The starting design is a nanobody of 124 residues, modelled against a lipocalin family protein from an uncultured Rikenella species, or possibly one domain of that protein.

The target reads: MTWEVYKTYYADEEGSEWDDEYGVAAGCQSFLIITANGTGAMEDIDEGNKHTTSFTYEIESGYVTITDSYGDTERWTVKSLTDKGLVLESICGNETLAIYYKRIK

The nanobody reads: QVQLVESGGGLVQAGGSLRLSCAASRRTSRINIMAWFRQAPGKEREFVAKISLLRGKTTYGDSVKGRFTISRDNAEYLVYLQMDSLKPEDTAVYYCAADFNLFGLVRRDNLAYWGQGTQVTVSS

Positions run sequentially along each chain, with no antibody numbering scheme. The nanobody sits mainly on the target's strands. From CDR3, F100 lies across target D44, I45, D46 and H51, while L102, F103 and L105 meet a largely hydrophobic surface that includes target M42, I66, W76 and I99. CDR2 supplies positive charges, with K50 facing target D68, and R55 and K57 facing target E74.

Nothing here is measured in a laboratory: the structures are predictions, and each outcome reflects how the model rates the interface. Every round makes its replacements in the parent sequence, the best design so far, and is compared with it.

We begin with R55P, L102E and A112P, and computed binding holds about level. In CDR2, proline gives up the arginine's salt bridge to target E74 and hydrogen bond to target S90, touching target C92 instead. Glutamate at binder 102 keeps target I99 but leaves V5, T8 and Y22, while binder P112 still rests on target H51. The pose shifts, and new contacts elsewhere may offset the losses. We keep the parent sequence.

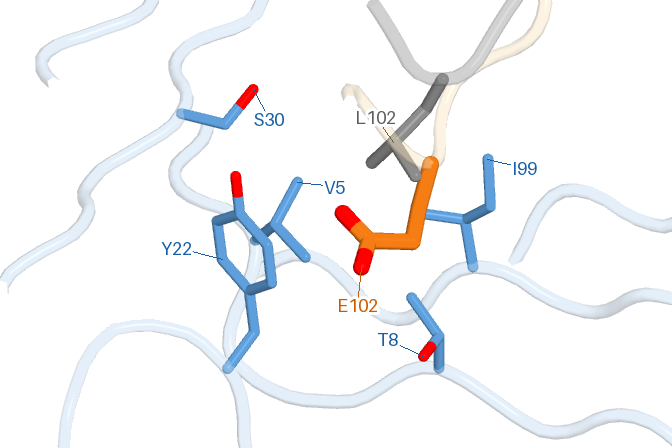
L102E, with the old side chain in gray, the new one in orange, and target V5, T8, Y22, S30 and I99 in blue. The close-ups each come from a single predicted structure, whose polar contacts are dashed; the text goes by what most predictions agree on, which may be fewer bonds.

With R30Y, F100K and F103V, computed binding goes down, and the model cannot place the nanobody reliably. In the parent, R30 of CDR1 hydrogen-bonds to the backbone of target E21, F100 covers the strand around target D44, and F103 lies among target M42, I66, W76, L88 and I99. Removing both rings plausibly costs much of the packing, though we cannot single out one replacement.

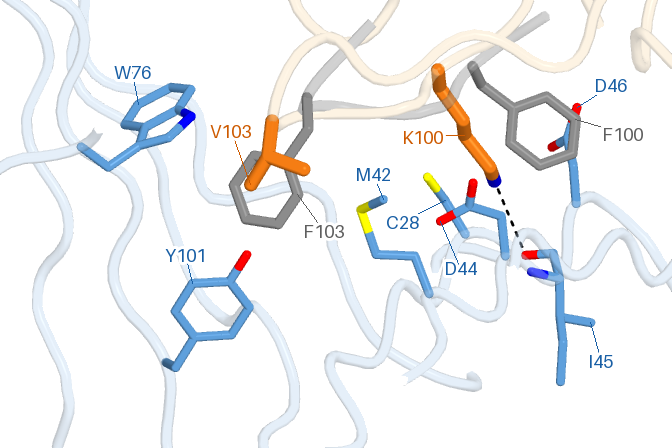
F103V and F100K, with target M42, D44, I45, D46 and W76.

Next come F100I, L102R and N110K, all in CDR3. Computed binding falls, again leaving no dependable structure to inspect. These replacements remove the ring over target D44 to D46, put a long charged side chain where leucine met target V5 and I99, and alter a residue whose backbone bonded to target H51. Any of them could contribute.

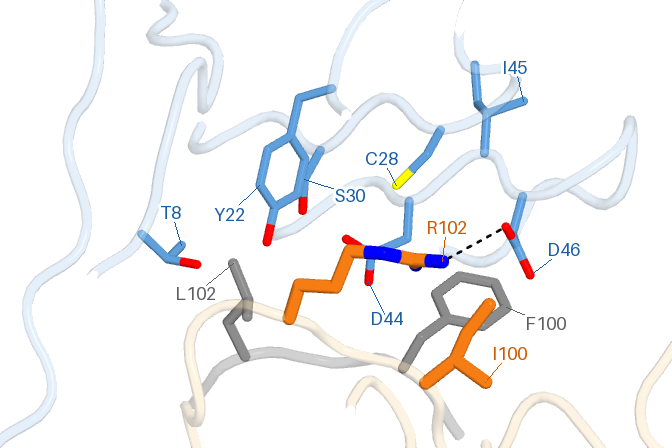
L102R and F100I, with target T8, Y22, D44, I45 and D46.

L105F, on its own, leaves computed binding essentially unchanged. The CDR3 leucine touches target M42, I66 and D68, and the larger ring keeps these while reaching T53 and E74. There is evidently room for an aromatic here, but wider contact brings no clear gain in this setting, so the starting design remains the parent sequence.

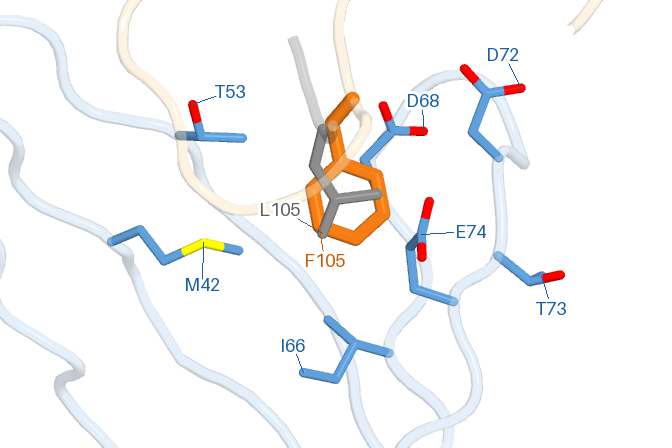
L105F, with target M42, T53, I66, D68 and E74.

The following round combines L54F, R107H and L111V, and computed binding goes up. At binder 54 in CDR2, the leucine lay against target L97, whereas phenylalanine meets target Y10, a natural partner for another ring. Binder H107, like the arginine, only grazes target S69 and Y70. Binder V111 gains a backbone hydrogen bond to target H51, which suggests a small adjustment of CDR3. We cannot divide the credit, and all three enter the parent sequence.

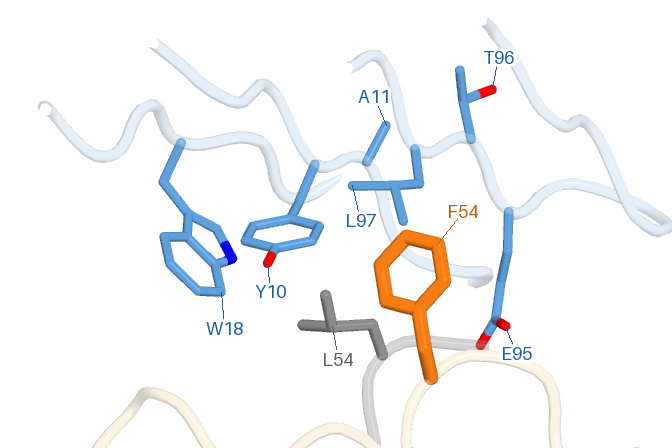
L54F, with target Y10, W18, E95 and L97.

Now take D99Y: computed binding drops. In the parent, this CDR3 aspartate hydrogen-bonds to target H51, while tyrosine finds no lasting partner. Binder N110 also loses its packing against H51, and binder L102 leaves target V5. The short polar side chain probably helps seat the loop in a way that a bulky ring cannot, so D99 stays.

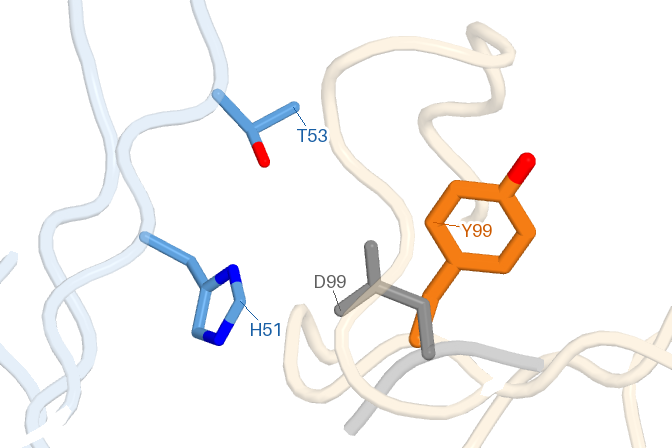
D99Y, with target H51 and T53.

F54Y, N101H and L102P together send computed binding down, and the model settles on no convincing arrangement. The parent has F54 against target Y10, N101 against target M42, and L102 against target V5, T8 and I99. Proline restricts the backbone as well as removing the leucine side chain, so a distorted CDR3 is one possible explanation.

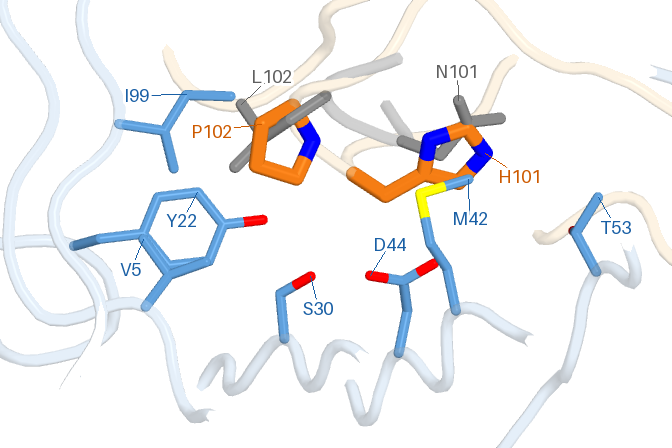
L102P and N101H, with target V5, Y22, M42, D44 and I99.

When F54Y is paired with K57D, computed binding barely moves. The tyrosine retains target Y10, adds W18 and hydrogen-bonds to D20. Reversing the charge at binder 57 removes salt bridges to target D72 and E74, leaving a contact with C92. Gains and losses may cancel, and tyrosine at 54 looks tolerable, at least in this company. Neither replacement is carried forward.

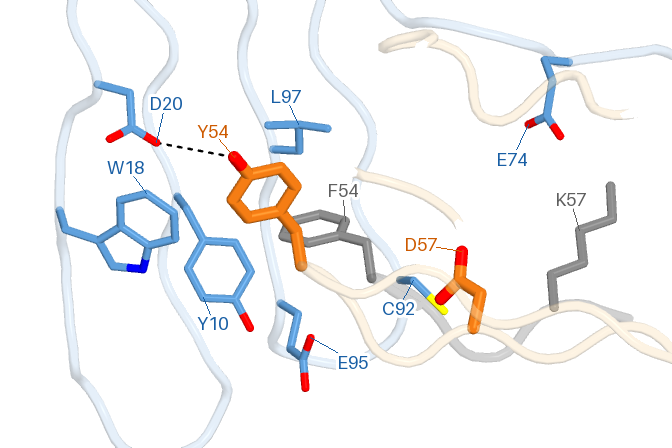
F54Y and K57D, with target Y10, W18, D20, E74 and C92.

For F54S, D99S and V106T, computed binding goes down, with no placement we can trust. Serine at binder 54 removes the ring that met target Y10, and serine at 99 replaces the aspartate that bonded to target H51. Binder V106 hardly reached the target, so the serines are the likelier causes, though that is only an inference.

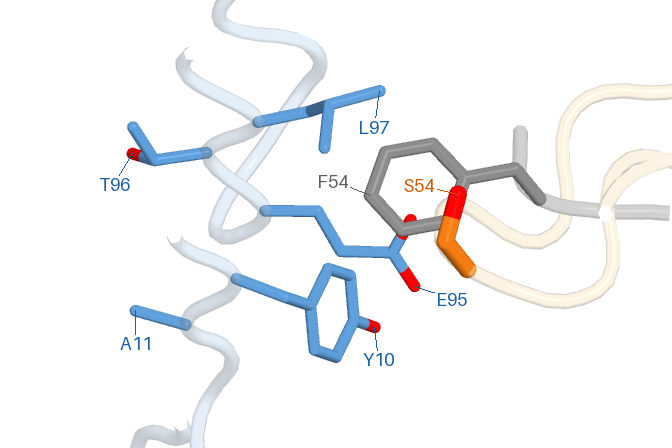
F54S, with target Y10, E95, T96 and L97.

Then we have F54V, F103H and V106G, which lower computed binding. Binder V54 still reaches target Y10 and also touches L97, and G106 remains at the margin. Histidine at binder 103 keeps target M42, W76 and I99 and hydrogen-bonds to Y101, but lets go of L32, F55, I66 and L88. A smaller, more polar ring seems a poor match for this hydrophobic patch, although the other replacements may share in the decline.

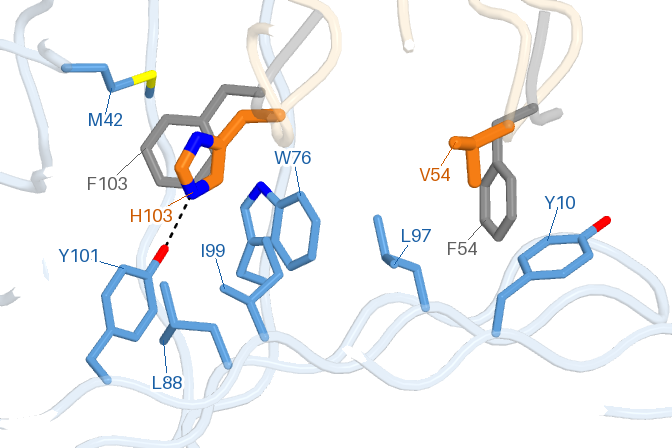
F103H and F54V, with target Y10, M42, W76, L88, I99 and Y101.

I33V arrives together with L105F, and computed binding rises. Neither isoleucine nor valine at binder 33, in CDR1, holds a steady contact. At binder 105, leucine touched target T53, F55, I66 and D68, while the ring spreads over M42, I66, D68, D72, T73 and E74. Recall that L105F alone made little difference in the starting design, so the gain may depend on V33 or on the replacements adopted since. Both join the parent sequence.

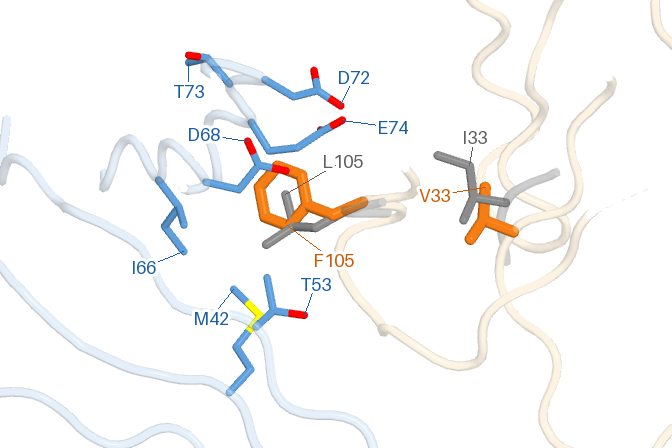
L105F and I33V, with target M42, I66, D68, D72, T73 and E74.

Under K57S, F105L and D109E, computed binding declines. Serine at binder 57 loses the salt bridge to target E74, and glutamate at 109 loses the aspartate's contact with target Y70. Leucine at binder 105 returns to its earlier partners, away from target M42 and the stretch from D72 to E74. That fits a preference for the ring in this parent, without isolating it.

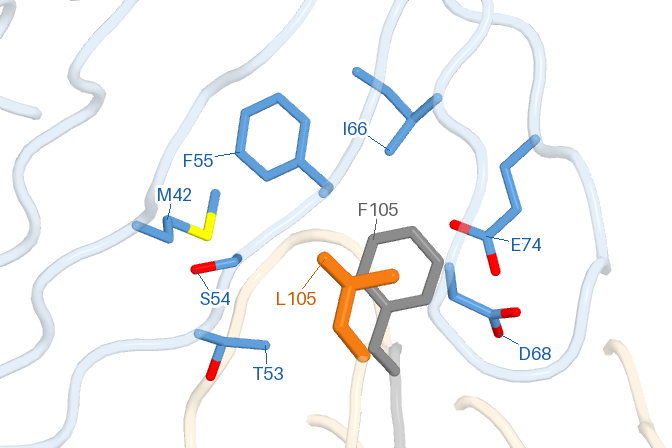
F105L, with target M42, T53, F55, I66, D68 and E74.

The pair G56N and F103V also takes computed binding down. Binder 56, in CDR2, only brushes target E95 with either residue. Valine at binder 103 keeps target M42 and W76 but no longer reaches I66, L88 or I99. It is hydrophobic, yet probably too short for the space, although losing glycine's flexibility could matter as well.

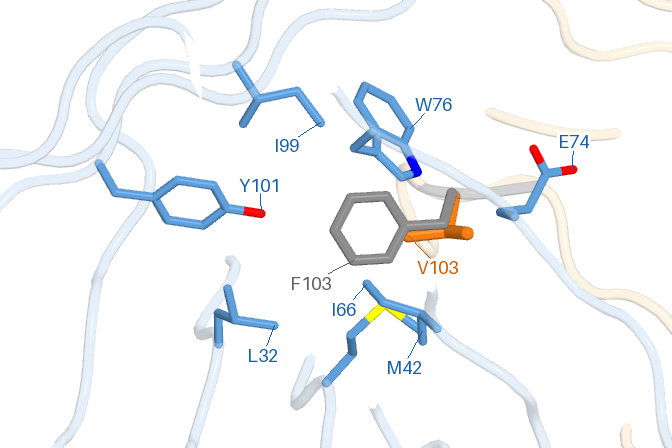
F103V, with target M42, I66, W76 and I99.

Turning to R30L and H107P, we see computed binding go down. Binder R30 made a salt bridge to target D20 and a hydrogen bond to the backbone of E21. Leucine can make neither and retains only target C28. Proline at binder 107 trades target Y70 for T53. The acidic target loop probably suits arginine better, but the proline may also disturb CDR3.

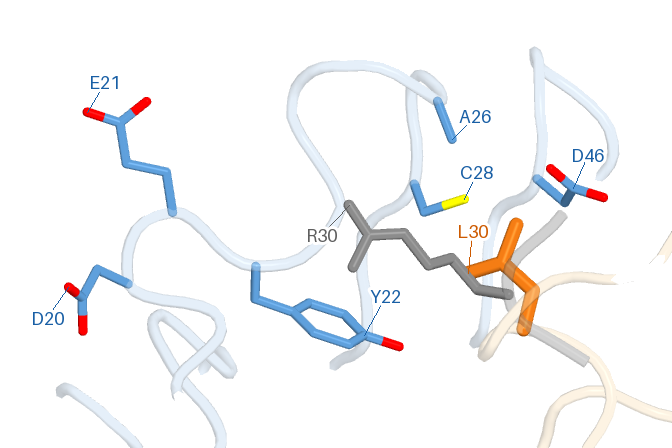
R30L, with target D20, E21, Y22 and C28.

The single replacement S52T brings computed binding up. Neither serine nor threonine at this CDR2 position makes a steady target contact. Elsewhere, binder R30 switches its salt bridge from target D20 to D19, and binder F54 leaves target W18. These contacts do not explain the gain, though the added methyl group might influence the loop's shape. T52 becomes part of the parent sequence.

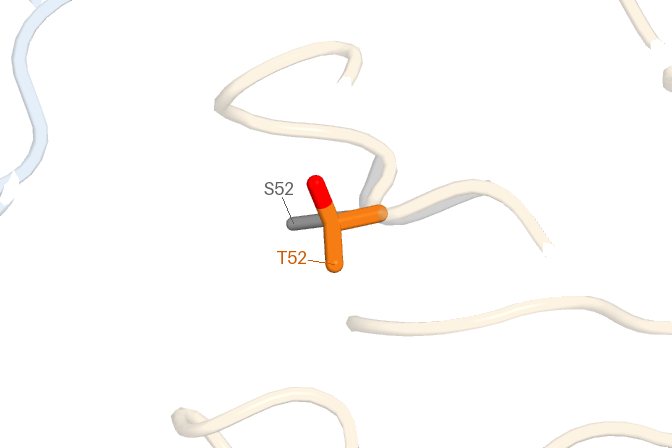
S52T, with no target residue near enough to be drawn.

With F105K and V111I, computed binding goes down sharply. Binder 111 barely reaches target H51 before or after. Lysine at binder 105 forms a salt bridge with target D72 and still touches D68, but abandons M42, T53, I66, T73 and E74. Despite the acids nearby, a new charge pair apparently cannot make up for the lost packing, although V111I is not tested separately.

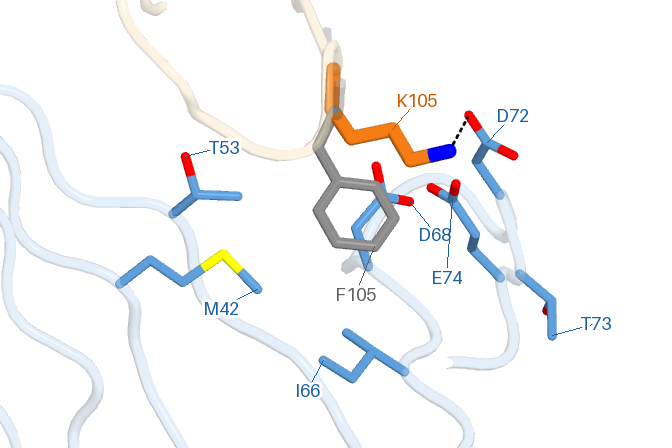
F105K, with target M42, T53, I66, D68, D72 and E74.

L102V removes just one carbon, and computed binding falls steeply. Leucine spans target T8 and I99, while valine reaches only I99, and binder R30, R55 and K57 lose some packing too. Branching close to the backbone may unsettle the loop. Lost reach alone is an incomplete explanation, because glutamate here also touched only I99, in a shifted pose with other replacements, and that design held level.

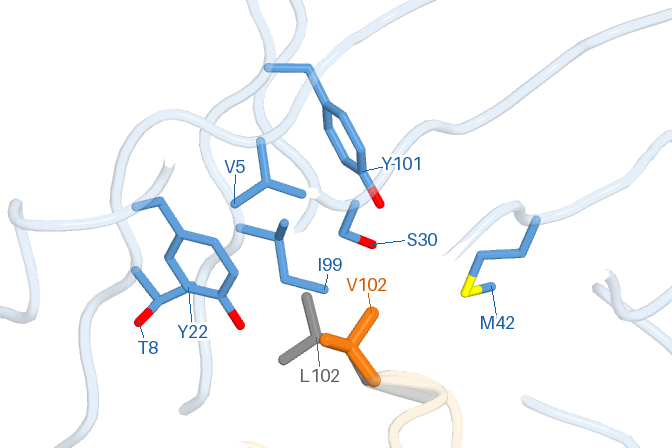
L102V, with target V5, T8, Y22 and I99.

The best design overall is the one from the S52T round, carrying I33V, S52T, L54F, L105F, R107H and L111V. Its computed binding is far above that of the start, though the predicted interface is only moderately confident.

Its sequence is: QVQLVESGGGLVQAGGSLRLSCAASRRTSRINVMAWFRQAPGKEREFVAKITLFRGKTTYGDSVKGRFTISRDNAEYLVYLQMDSLKPEDTAVYYCAADFNLFGFVHRDNVAYWGQGTQVTVSS

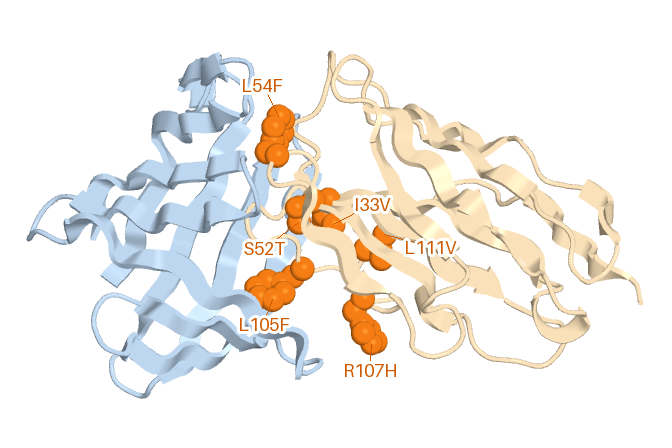
The whole final complex, with the target in pale blue, the binder in pale orange, and side chains that differ from the start as orange spheres.

So what does this target want? The predictions favor a hydrophobic CDR3 at the center: phenylalanine at binder 103 against target M42, I66, W76, L88 and I99, leucine at 102 between target T8 and I99, and, in the later designs, phenylalanine at 105 reaching from target M42 to E74. Binder D99 supplies a hydrogen bond to target H51, and F100 covers target D44 to D46, though its role is never isolated.

Around that center, the favored design has an aromatic at binder 54 beside target Y10 and threonine at 52. Positive residues face the target's acids, with R30 at D19, K50 at D72, R55 and K57 at E74, and R72 at E95, although R55 and K57 can each be lost in combinations that hold level. The predictions argue most directly against valine at 102 and tyrosine at 99. From combined replacements, they also discourage a smaller or more polar residue at 103 and trading the ring at 105 for a charge.